The site on this cupin domain-containing protein from Pseudomonadota poses a problem of mixed chemistry. Exposed valine, leucine and phenylalanine side chains lie among arginines, glutamates and histidines, so a binder has to cover greasy patches while accommodating charges of both signs.

The target sequence is: MQEQIFREQLKAAGFTELVIVKREPHGVLERHCHPFEARALVLDGELTIHTDAGEQRYQQGDVFHLALNQPHSEIFGAQGVRYLVGRKPVIL

The starting binder is a nanobody: QVQLVETGGGLVQPGGSLRLSCAASGFTVSSYAIGWARQVPGKGLEWVSYIKANGDIEYQSSVKGRFTISRDNAKSTVYLQMNSLKPEDTAVYYCARDPYPNRNSDSFEEFEYWGQGTQVTVSS

Backbone model:
């Protein structure tokens, strides 16, 4: 998916906080969760996300989703990863 | 296992004070940027203050002069002293950590390890 199209989809879906995240080669984030929904487009490199449902690998052009407080861990590829993420505030 | 546990929230009158504690385990506190964010009712998550691995401190402008972040390396704890509290400070307060050691991150958006949150309510 192209970055410009993804940004417009994020805005249309109510994701108002867009950031580019860069992670180091071979990095690992242990099992964690966060108090926001995340939707991201991989810009370059790759990562693997482990959830309770299993693992999924993502590379350039792929989109991933994490629900509010969804437990997960992350492994970054040999070139690291760079992704554009929308973080959705809790509106209740 | 990286774990952050917030305590110290509660109900307080305007002008009052609270001290929040973030008990950390599974890592050396002084090696990471650690800080506080809050979820204000009807708004998104916003950063409040953080202390970098090198000891440099940042505050959001709306809390500067009223809130003080500190860390106690011997107790593996980060504190947020909140003075002169206002109704707009009502929120769930979260402790969060930079994913990597020995970085002086200028960006709260990279913090990936979060606690469960503690409620602070400022009301008459």
């Amino acid at each position: 998916m192209q970055e410009q199209i993804f940004r417009e989809q994020l805005k249309a879906a109510g994701f108002t906080e867009l950031v580019i995240v860069k992670r180091e080669p071979h990095g690992v984030l242990e099992r964690h969760c966060h108090p926001f929904e995340a939707r991201a487009l991989v810009l370059d490199g790759e990562l693997t996300i482990h959830t309770d449902a299993g693992e999924q690998r993502y590379q350039q052009g792929d989109v991933f989703h994490l629900a509010l407080n969804q437990p997960h861990s992350e492994i970054f590829g040999a070139q690291g990863v760079r992704y554009l993420v929308g973080r959705k505030p809790v509106i209740l | 296992q990286v774990q952050l546990v917030e305590t110290g929230g509660g109900l307080v009158q305007p002008g009052g004070s609270l001290r929040l504690s973030c008990a950390a385990s599974g890592f050396t506190v002084s090696s990471y940027a650690i800080g506080w964010a809050r979820q204000v009712p009807g708004k998104g998550l916003e950063w409040v203050s953080y202390i970098k691995a090198n000891g440099d401190i940042e505050y959001q402008s709306s809390v500067k002069g009223r809130f003080t972040i500190s860390r106690d390396n011997a107790k593996s704890t980060v504190y947020l002293q909140m003075n002169s509290l206002k109704p707009e400070d009502t929120a769930v307060y979260y402790c969060a950590r930079d994913p990597y050691p020995n970085r002086n991150s200028d960006s709260f958006e990279e913090f990936e390890y979060w606690g469960q949150g503690t409620q602070v309510t400022v009301s008459s």

Every structure and effect described here is computed, not measured. Numbering is sequential along each chain and follows no antibody scheme.

The nanobody's framework residues Gln39, Leu45, Tyr94 and Trp114 meet the target's loops around His34, Pro35, Phe36 and Val90. Its CDR3 loop, where all the replacements lie, reaches across target Val19, Arg23, Leu29, Glu30, His32 and Arg87. Each mutant is made from, and compared with, the best design so far, called the working design.

The first mutant changes binder Pro99 to His and Tyr113 to Ser, and predicted affinity falls. In the starting design both residues touch target Leu29, and the tyrosine also lies against target Glu30 and His32. The mutant cannot be placed reliably on the target. Lost nonpolar contact is a plausible cause, though the two replacements cannot be separated.

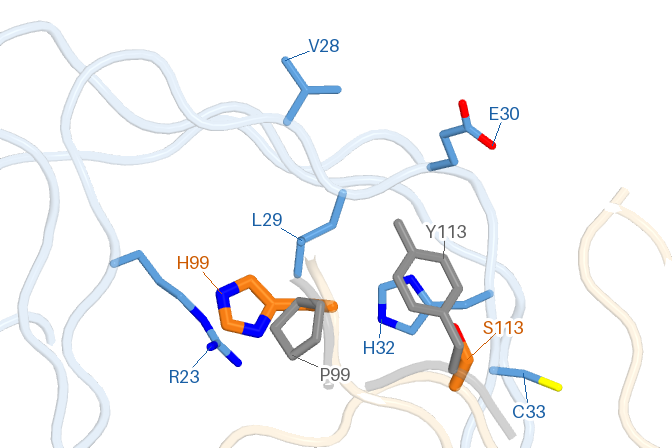
Pro99 to His and Tyr113 to Ser, with old side chains in gray, new ones in orange, and target residues including Leu29, Glu30 and His32 in blue. These views use one predicted model apiece and draw its polar contacts as dashes; only those that persist from model to model count as bonds in the text.

With Glu110 to Ser and Glu112 to Ile, predicted affinity also falls. Each glutamate forms a salt bridge with target Arg23, and neither new side chain carries a charge. That loss may matter, but the modelled complex is too uncertain to tell, and the starting design stays.

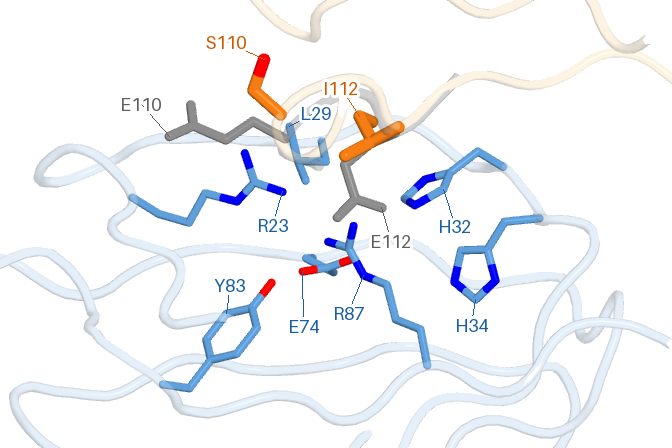
Glu110 to Ser and Glu112 to Ile, near target Arg23, Leu29 and Arg87.

Changing Pro99 to Ala and Tyr100 to Phe raises predicted affinity, and this becomes the working design. Alanine keeps the contact with target Leu29. The ring at 100, now without its hydroxyl, leaves target Arg23 for Leu29 and Phe76, suitably nonpolar company. Binder Glu112 loses its hydrogen bond to target His32. Either replacement could account for the gain.

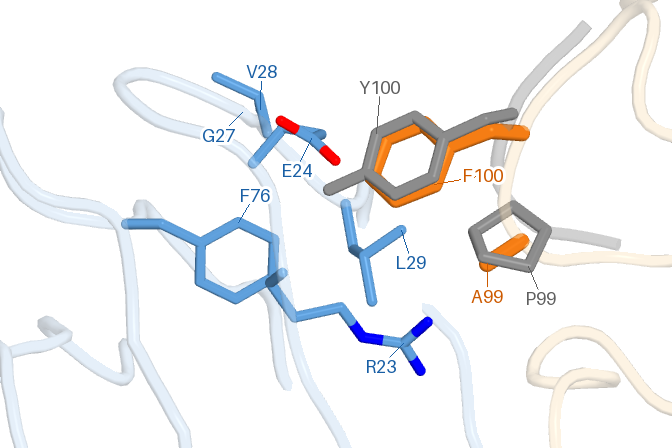
Pro99 to Ala and Tyr100 to Phe, beside target Arg23, Leu29 and Phe76.

Phe100 to Gln with Glu109 to Gly leaves predicted affinity about level, and neither is kept. Glutamine only grazes target residues 22 to 24. Glycine gives up target Val19 but keeps the backbone hydrogen bond to target Arg87 and removes a negative charge near target Glu17. New hydrogen bonds from binder Val2 and Glu112 may help offset the losses.

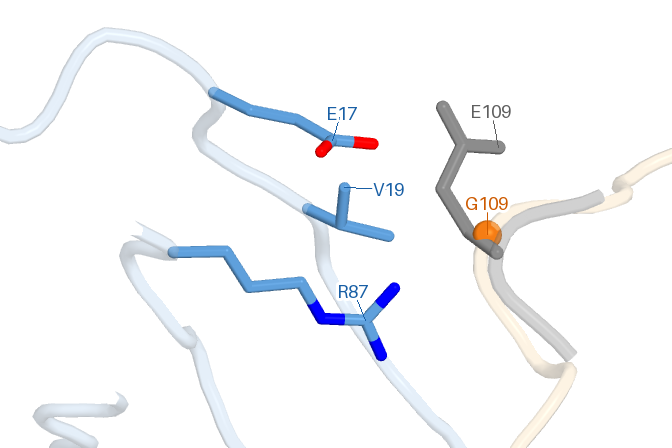
Glu109 to Gly, with target Glu17, Val19 and Arg87.

When Phe100 returns to Tyr and Glu110 goes to Lys, predicted affinity falls. Tyrosine touches target Arg23 and Leu29 but loses Phe76. Lysine gives up the salt bridge to target Arg23 and sits at the fringe of that residue and Arg87. A positive charge should be unwelcome there, although the tyrosine may share the blame.

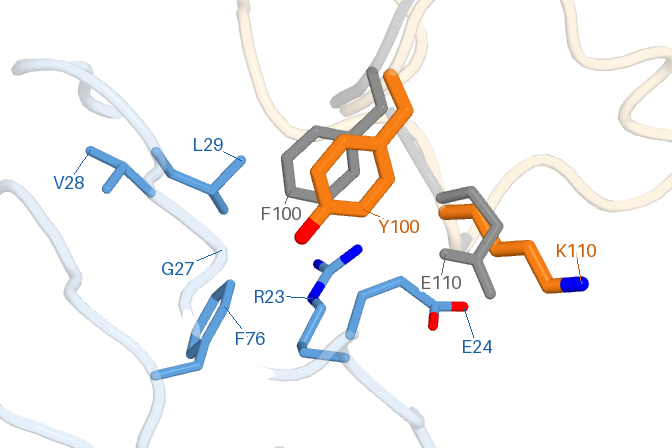
Phe100 to Tyr and Glu110 to Lys, near target Arg23, Leu29 and Phe76.

Ala99 to Asp, on its own, lowers predicted affinity. Yet aspartate keeps target Leu29 and adds a salt bridge to target Arg23, while binder Glu112 regains its hydrogen bond to target His32. The contacts do not explain the result; the cost of stripping water from a carboxylate is one possibility.

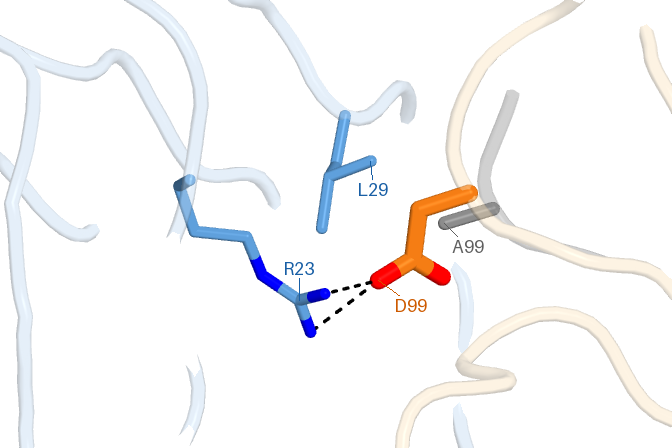
Ala99 to Asp, beside target Arg23 and Leu29.

For Glu112 to His, predicted affinity falls steeply. The glutamate bridges target Arg23 and Arg87 and touches Leu29, despite lying close to the like charge of target Glu74. No dependable arrangement emerges for the mutant. A bulky, mostly neutral ring presumably forfeits both salt bridges and offers nothing in their place.

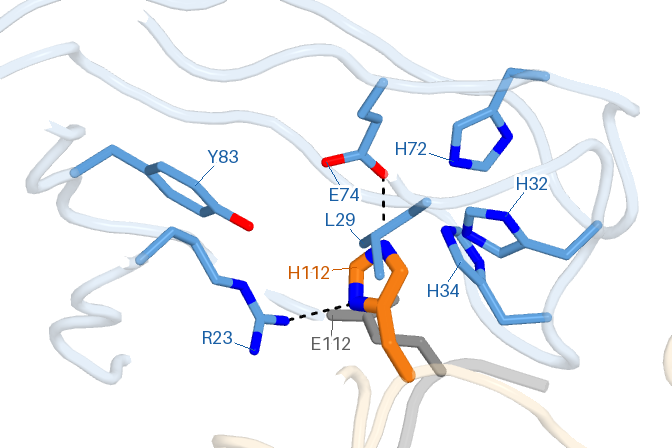
Glu112 to His, among target Arg23, Leu29, His32 and Glu74.

Tyr113 to Leu also brings a large fall in predicted affinity. Tyrosine rests against target Glu30 and His32 and hydrogen-bonds to the Glu30 backbone, whereas the leucine mutant has no trustworthy placement. Hydrophobicity alone seems insufficient here, perhaps because a branched side chain cannot reproduce a flat aromatic face.

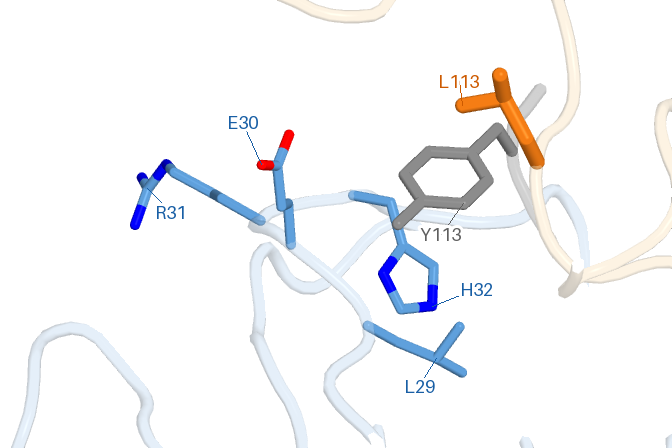
Tyr113 to Leu, with target Leu29, Glu30 and His32.

Arg103 to Lys together with Glu112 to Pro makes predicted affinity rise sharply, and both enter the working design. Position 103 trades an awkward proximity to target Arg23 for a salt bridge with target Glu24. Proline lies against target Leu29 and His32, removes the charge near target Glu74, and may stiffen the loop. Binder Gln39, Phe100 and Glu110 gain contacts with target Pro89, Gly27 and Val21, respectively. The pair succeeds even though positions 110 and 112 both lose their salt bridges.

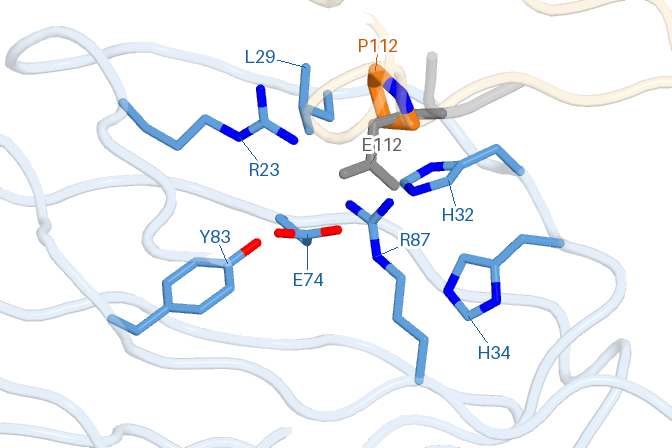
Glu112 to Pro, among target Arg23, Leu29, His32, Glu74 and Arg87.

After Pro112 to Asn and Tyr113 to Thr, predicted affinity falls a long way. Two rings that cover target Leu29 and His32 give way to small polar side chains, and the binder's position becomes uncertain. Uncovering that patch is a likely cause, with each replacement's share unknown.

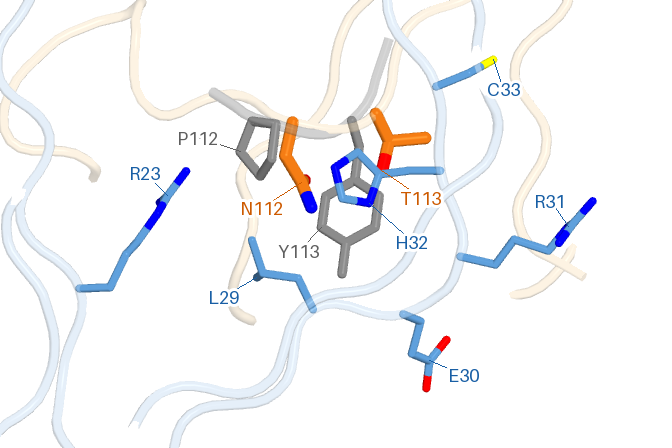
Pro112 to Asn and Tyr113 to Thr, near target Leu29, Glu30 and His32.

Phe100 to Glu produces a rise in predicted affinity and is carried forward. Phenylalanine touches target Glu24, Gly27, Leu29 and Phe76, while glutamate retains only Glu24, and binder Pro112 loses contact with target His32. Less contact and an acidic neighbour do not explain a gain. The charge might suit nearby target Arg23 or binder Lys103, but that is conjecture.

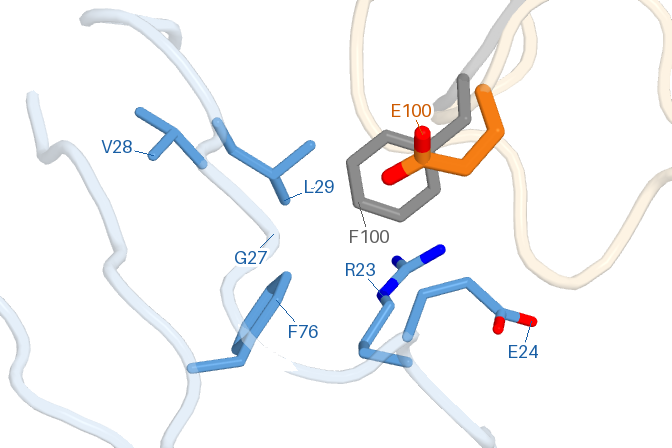
Phe100 to Glu, with target Glu24, Gly27, Leu29 and Phe76.

Changing Pro112 to Val sends predicted affinity far down. Valine still meets target Leu29 and even reaches His32, but contacts elsewhere unravel: binder Lys103 loses its salt bridge, Glu110 leaves target Val21, and framework Leu45 leaves target Phe36. Such scattered losses suggest that proline's constrained backbone positions the loop for the wider interface.

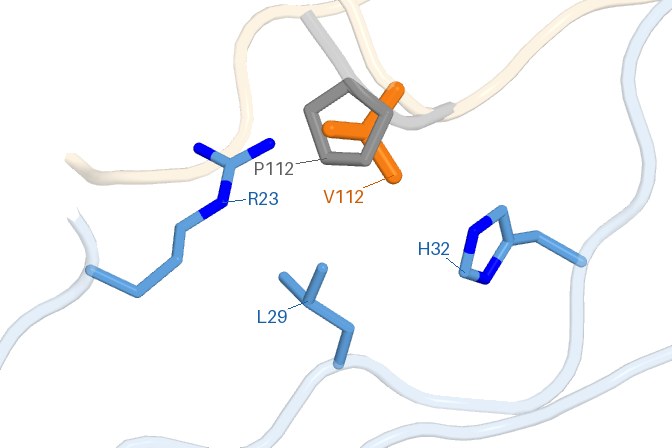
Pro112 to Val, beside target Arg23, Leu29 and His32.

A mutant combining Glu109 to Tyr and Pro112 to Tyr shows a steep fall in predicted affinity. The original residues touch target Val19 and Leu29, respectively, and the new contacts cannot be read with confidence. Added bulk and the loss of proline's constraint could both contribute.

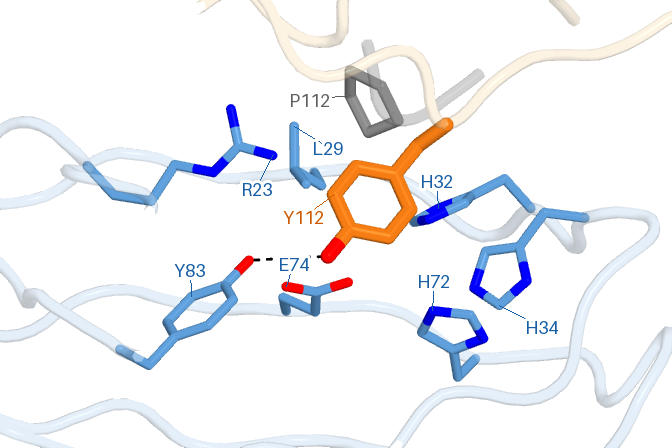
Pro112 to Tyr, among target Arg23, Leu29, His32 and His34.

With Glu110 to Asp and Pro112 to Glu, the fall in predicted affinity is again large. Both new acids form salt bridges with target Arg23, and Glu112 also pairs with target Arg87. However, Glu112 sits near target Glu74, position 110 loses target Val21 and its backbone hydrogen bond, Lys103 parts from target Glu24, and Tyr113 leaves target Leu29. Pairing the arginines apparently cannot repay the disturbed fit.

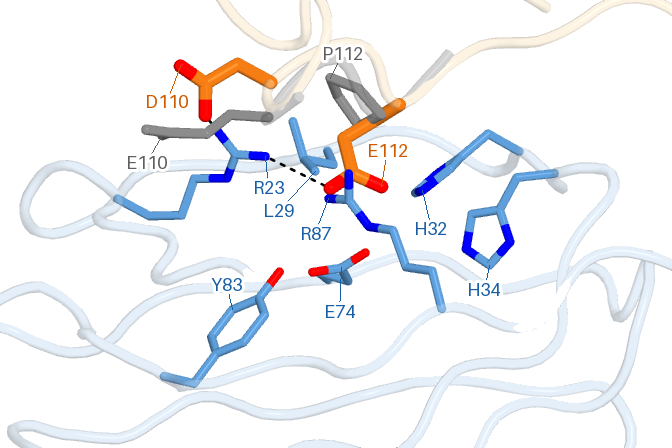
Glu110 to Asp and Pro112 to Glu, near target Arg23, Glu74 and Arg87.

Glu100 to Tyr, which restores the starting residue, lowers predicted affinity. The ring keeps target Glu24 and adds Gly27 and Leu29, while binder Glu109 comes near the like charge of target Glu17. That repulsion may contribute, but as with phenylalanine, broader contact at 100 brings no advantage over glutamate.

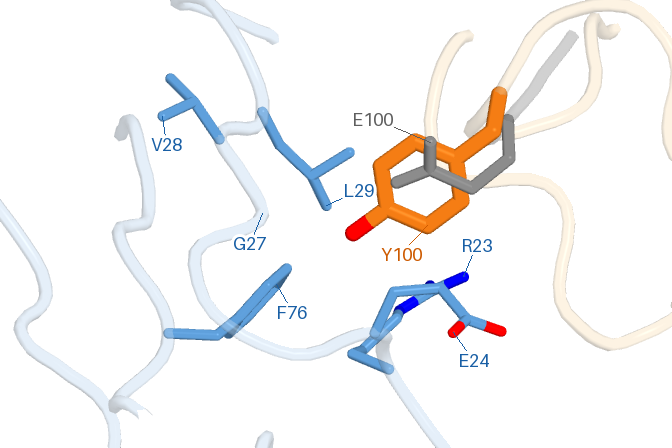
Glu100 to Tyr, with target Glu24, Gly27 and Leu29.

On changing Glu110 to Thr and Tyr113 to Phe, predicted affinity holds roughly steady, and the working design stays as it is. Threonine preserves the contact with target Val21 and the backbone hydrogen bond to target Arg23. Phenylalanine covers target Leu29, Glu30 and His32 without tyrosine's hydrogen bond. Unless opposing effects cancel, neither the charge at 110 nor the hydroxyl at 113 is essential.

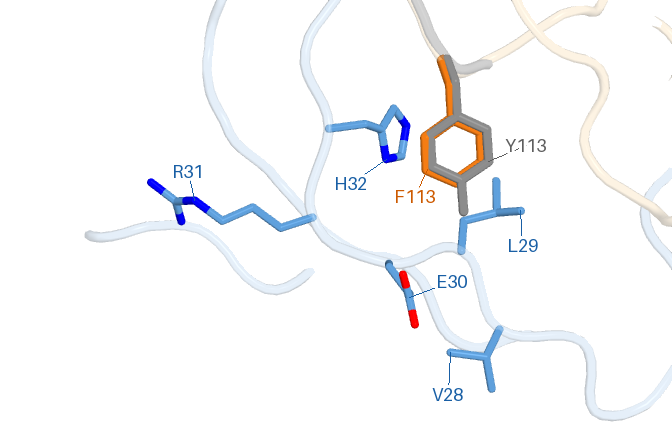
Tyr113 to Phe, beside target Leu29, Glu30 and His32.

Glu109 to Tyr, this time alone, makes predicted affinity fall. Tyrosine keeps target Val19 and the backbone hydrogen bond to target Arg87, and adds a hydrogen bond to target Glu17. Its neighbour, binder Glu110, loses target Val21, so accommodating the ring may displace this stretch of the loop.

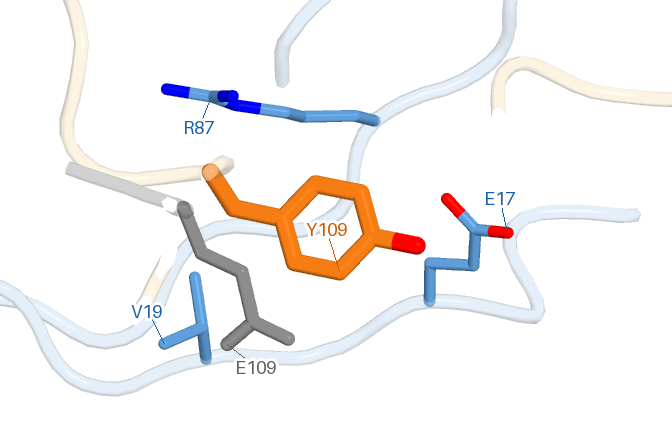
Glu109 to Tyr, with target Glu17, Val19 and Arg87.

Taking Glu110 to Phe likewise lowers predicted affinity. The ring spreads over target Val19, Val21, Val85 and Arg87, and the backbone hydrogen bond survives. Valines should suit it, but binder Glu109 loses target Val19, and the charge of binder Glu100 approaches target Glu24. These indirect costs may outweigh the added nonpolar contact.

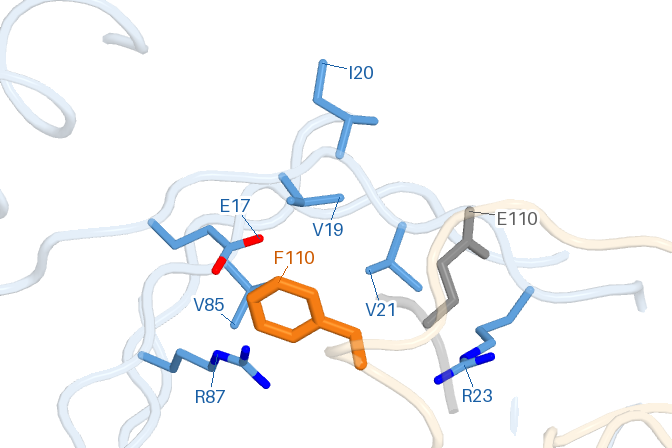
Glu110 to Phe, among target Val19, Val21, Val85 and Arg87.

Ala99 to Pro, another return to a starting residue, causes a large fall in predicted affinity. Both side chains merely brush target Arg23 and Leu29, so the contacts offer no explanation. Proline may restrict the backbone here in a way that suits this loop poorly.

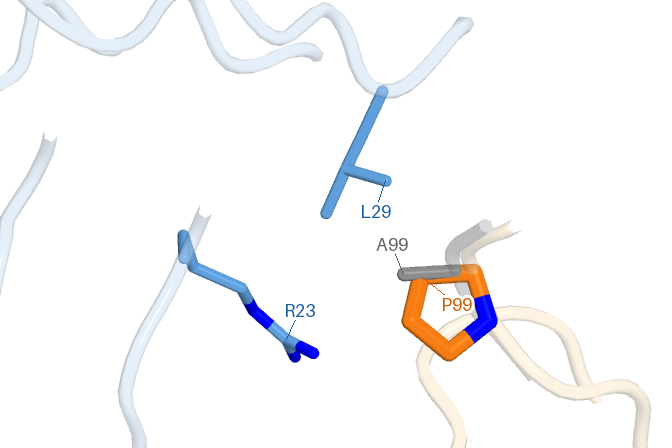
Ala99 to Pro, beside target Arg23 and Leu29.

The best design overall carries Pro99 to Ala, Tyr100 to Glu, Arg103 to Lys and Glu112 to Pro. Its predicted affinity is far above that of the start, and its interface is modelled with confidence.

Its sequence is: QVQLVETGGGLVQPGGSLRLSCAASGFTVSSYAIGWARQVPGKGLEWVSYIKANGDIEYQSSVKGRFTISRDNAKSTVYLQMNSLKPEDTAVYYCARDAEPNKNSDSFEEFPYWGQGTQVTVSS

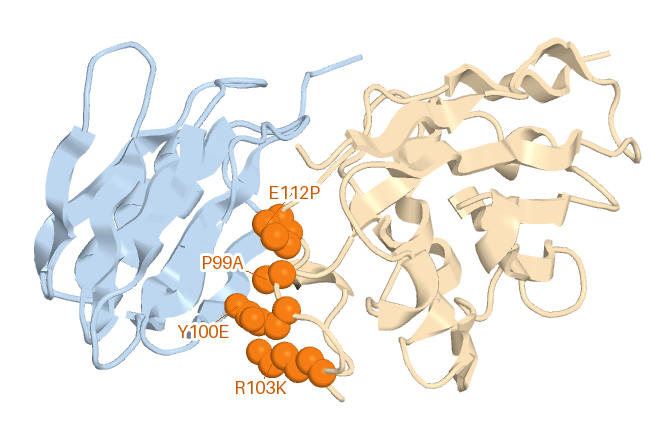
The whole final complex, with the target in pale blue, the binder in pale orange, and side chains that differ from the start as orange spheres.

For this target, the predictions favor a binder with proline at 112 against target Leu29 and an aromatic ring at 113 across target Leu29, Glu30 and His32. Tyrosine serves at 113, and phenylalanine appears acceptable. Framework Gln39, Leu45, Tyr94 and Trp114 cover the target loops around Phe36 and Val90, although their importance is untested. Along the target's strands, binder positions 109 and 110 supply backbone hydrogen bonds to target Arg87 and Arg23 and modest contact with target Val19 and Val21. Glutamate suits both, and threonine seems tolerated at 110. Elsewhere the preference is for a small alanine at 99, glutamate over an aromatic ring at 100, and a lysine at 103 that pairs with target Glu24, though the lysine's own contribution is never isolated.

The predictions argue against proline or aspartate at 99, large aromatic side chains at 109 or 110, loss of the ring at 113, and every tested departure from proline at 112. Extra contacts and salt bridges to the target's arginines are poor guides on their own, probably because the shape of the loop counts for more.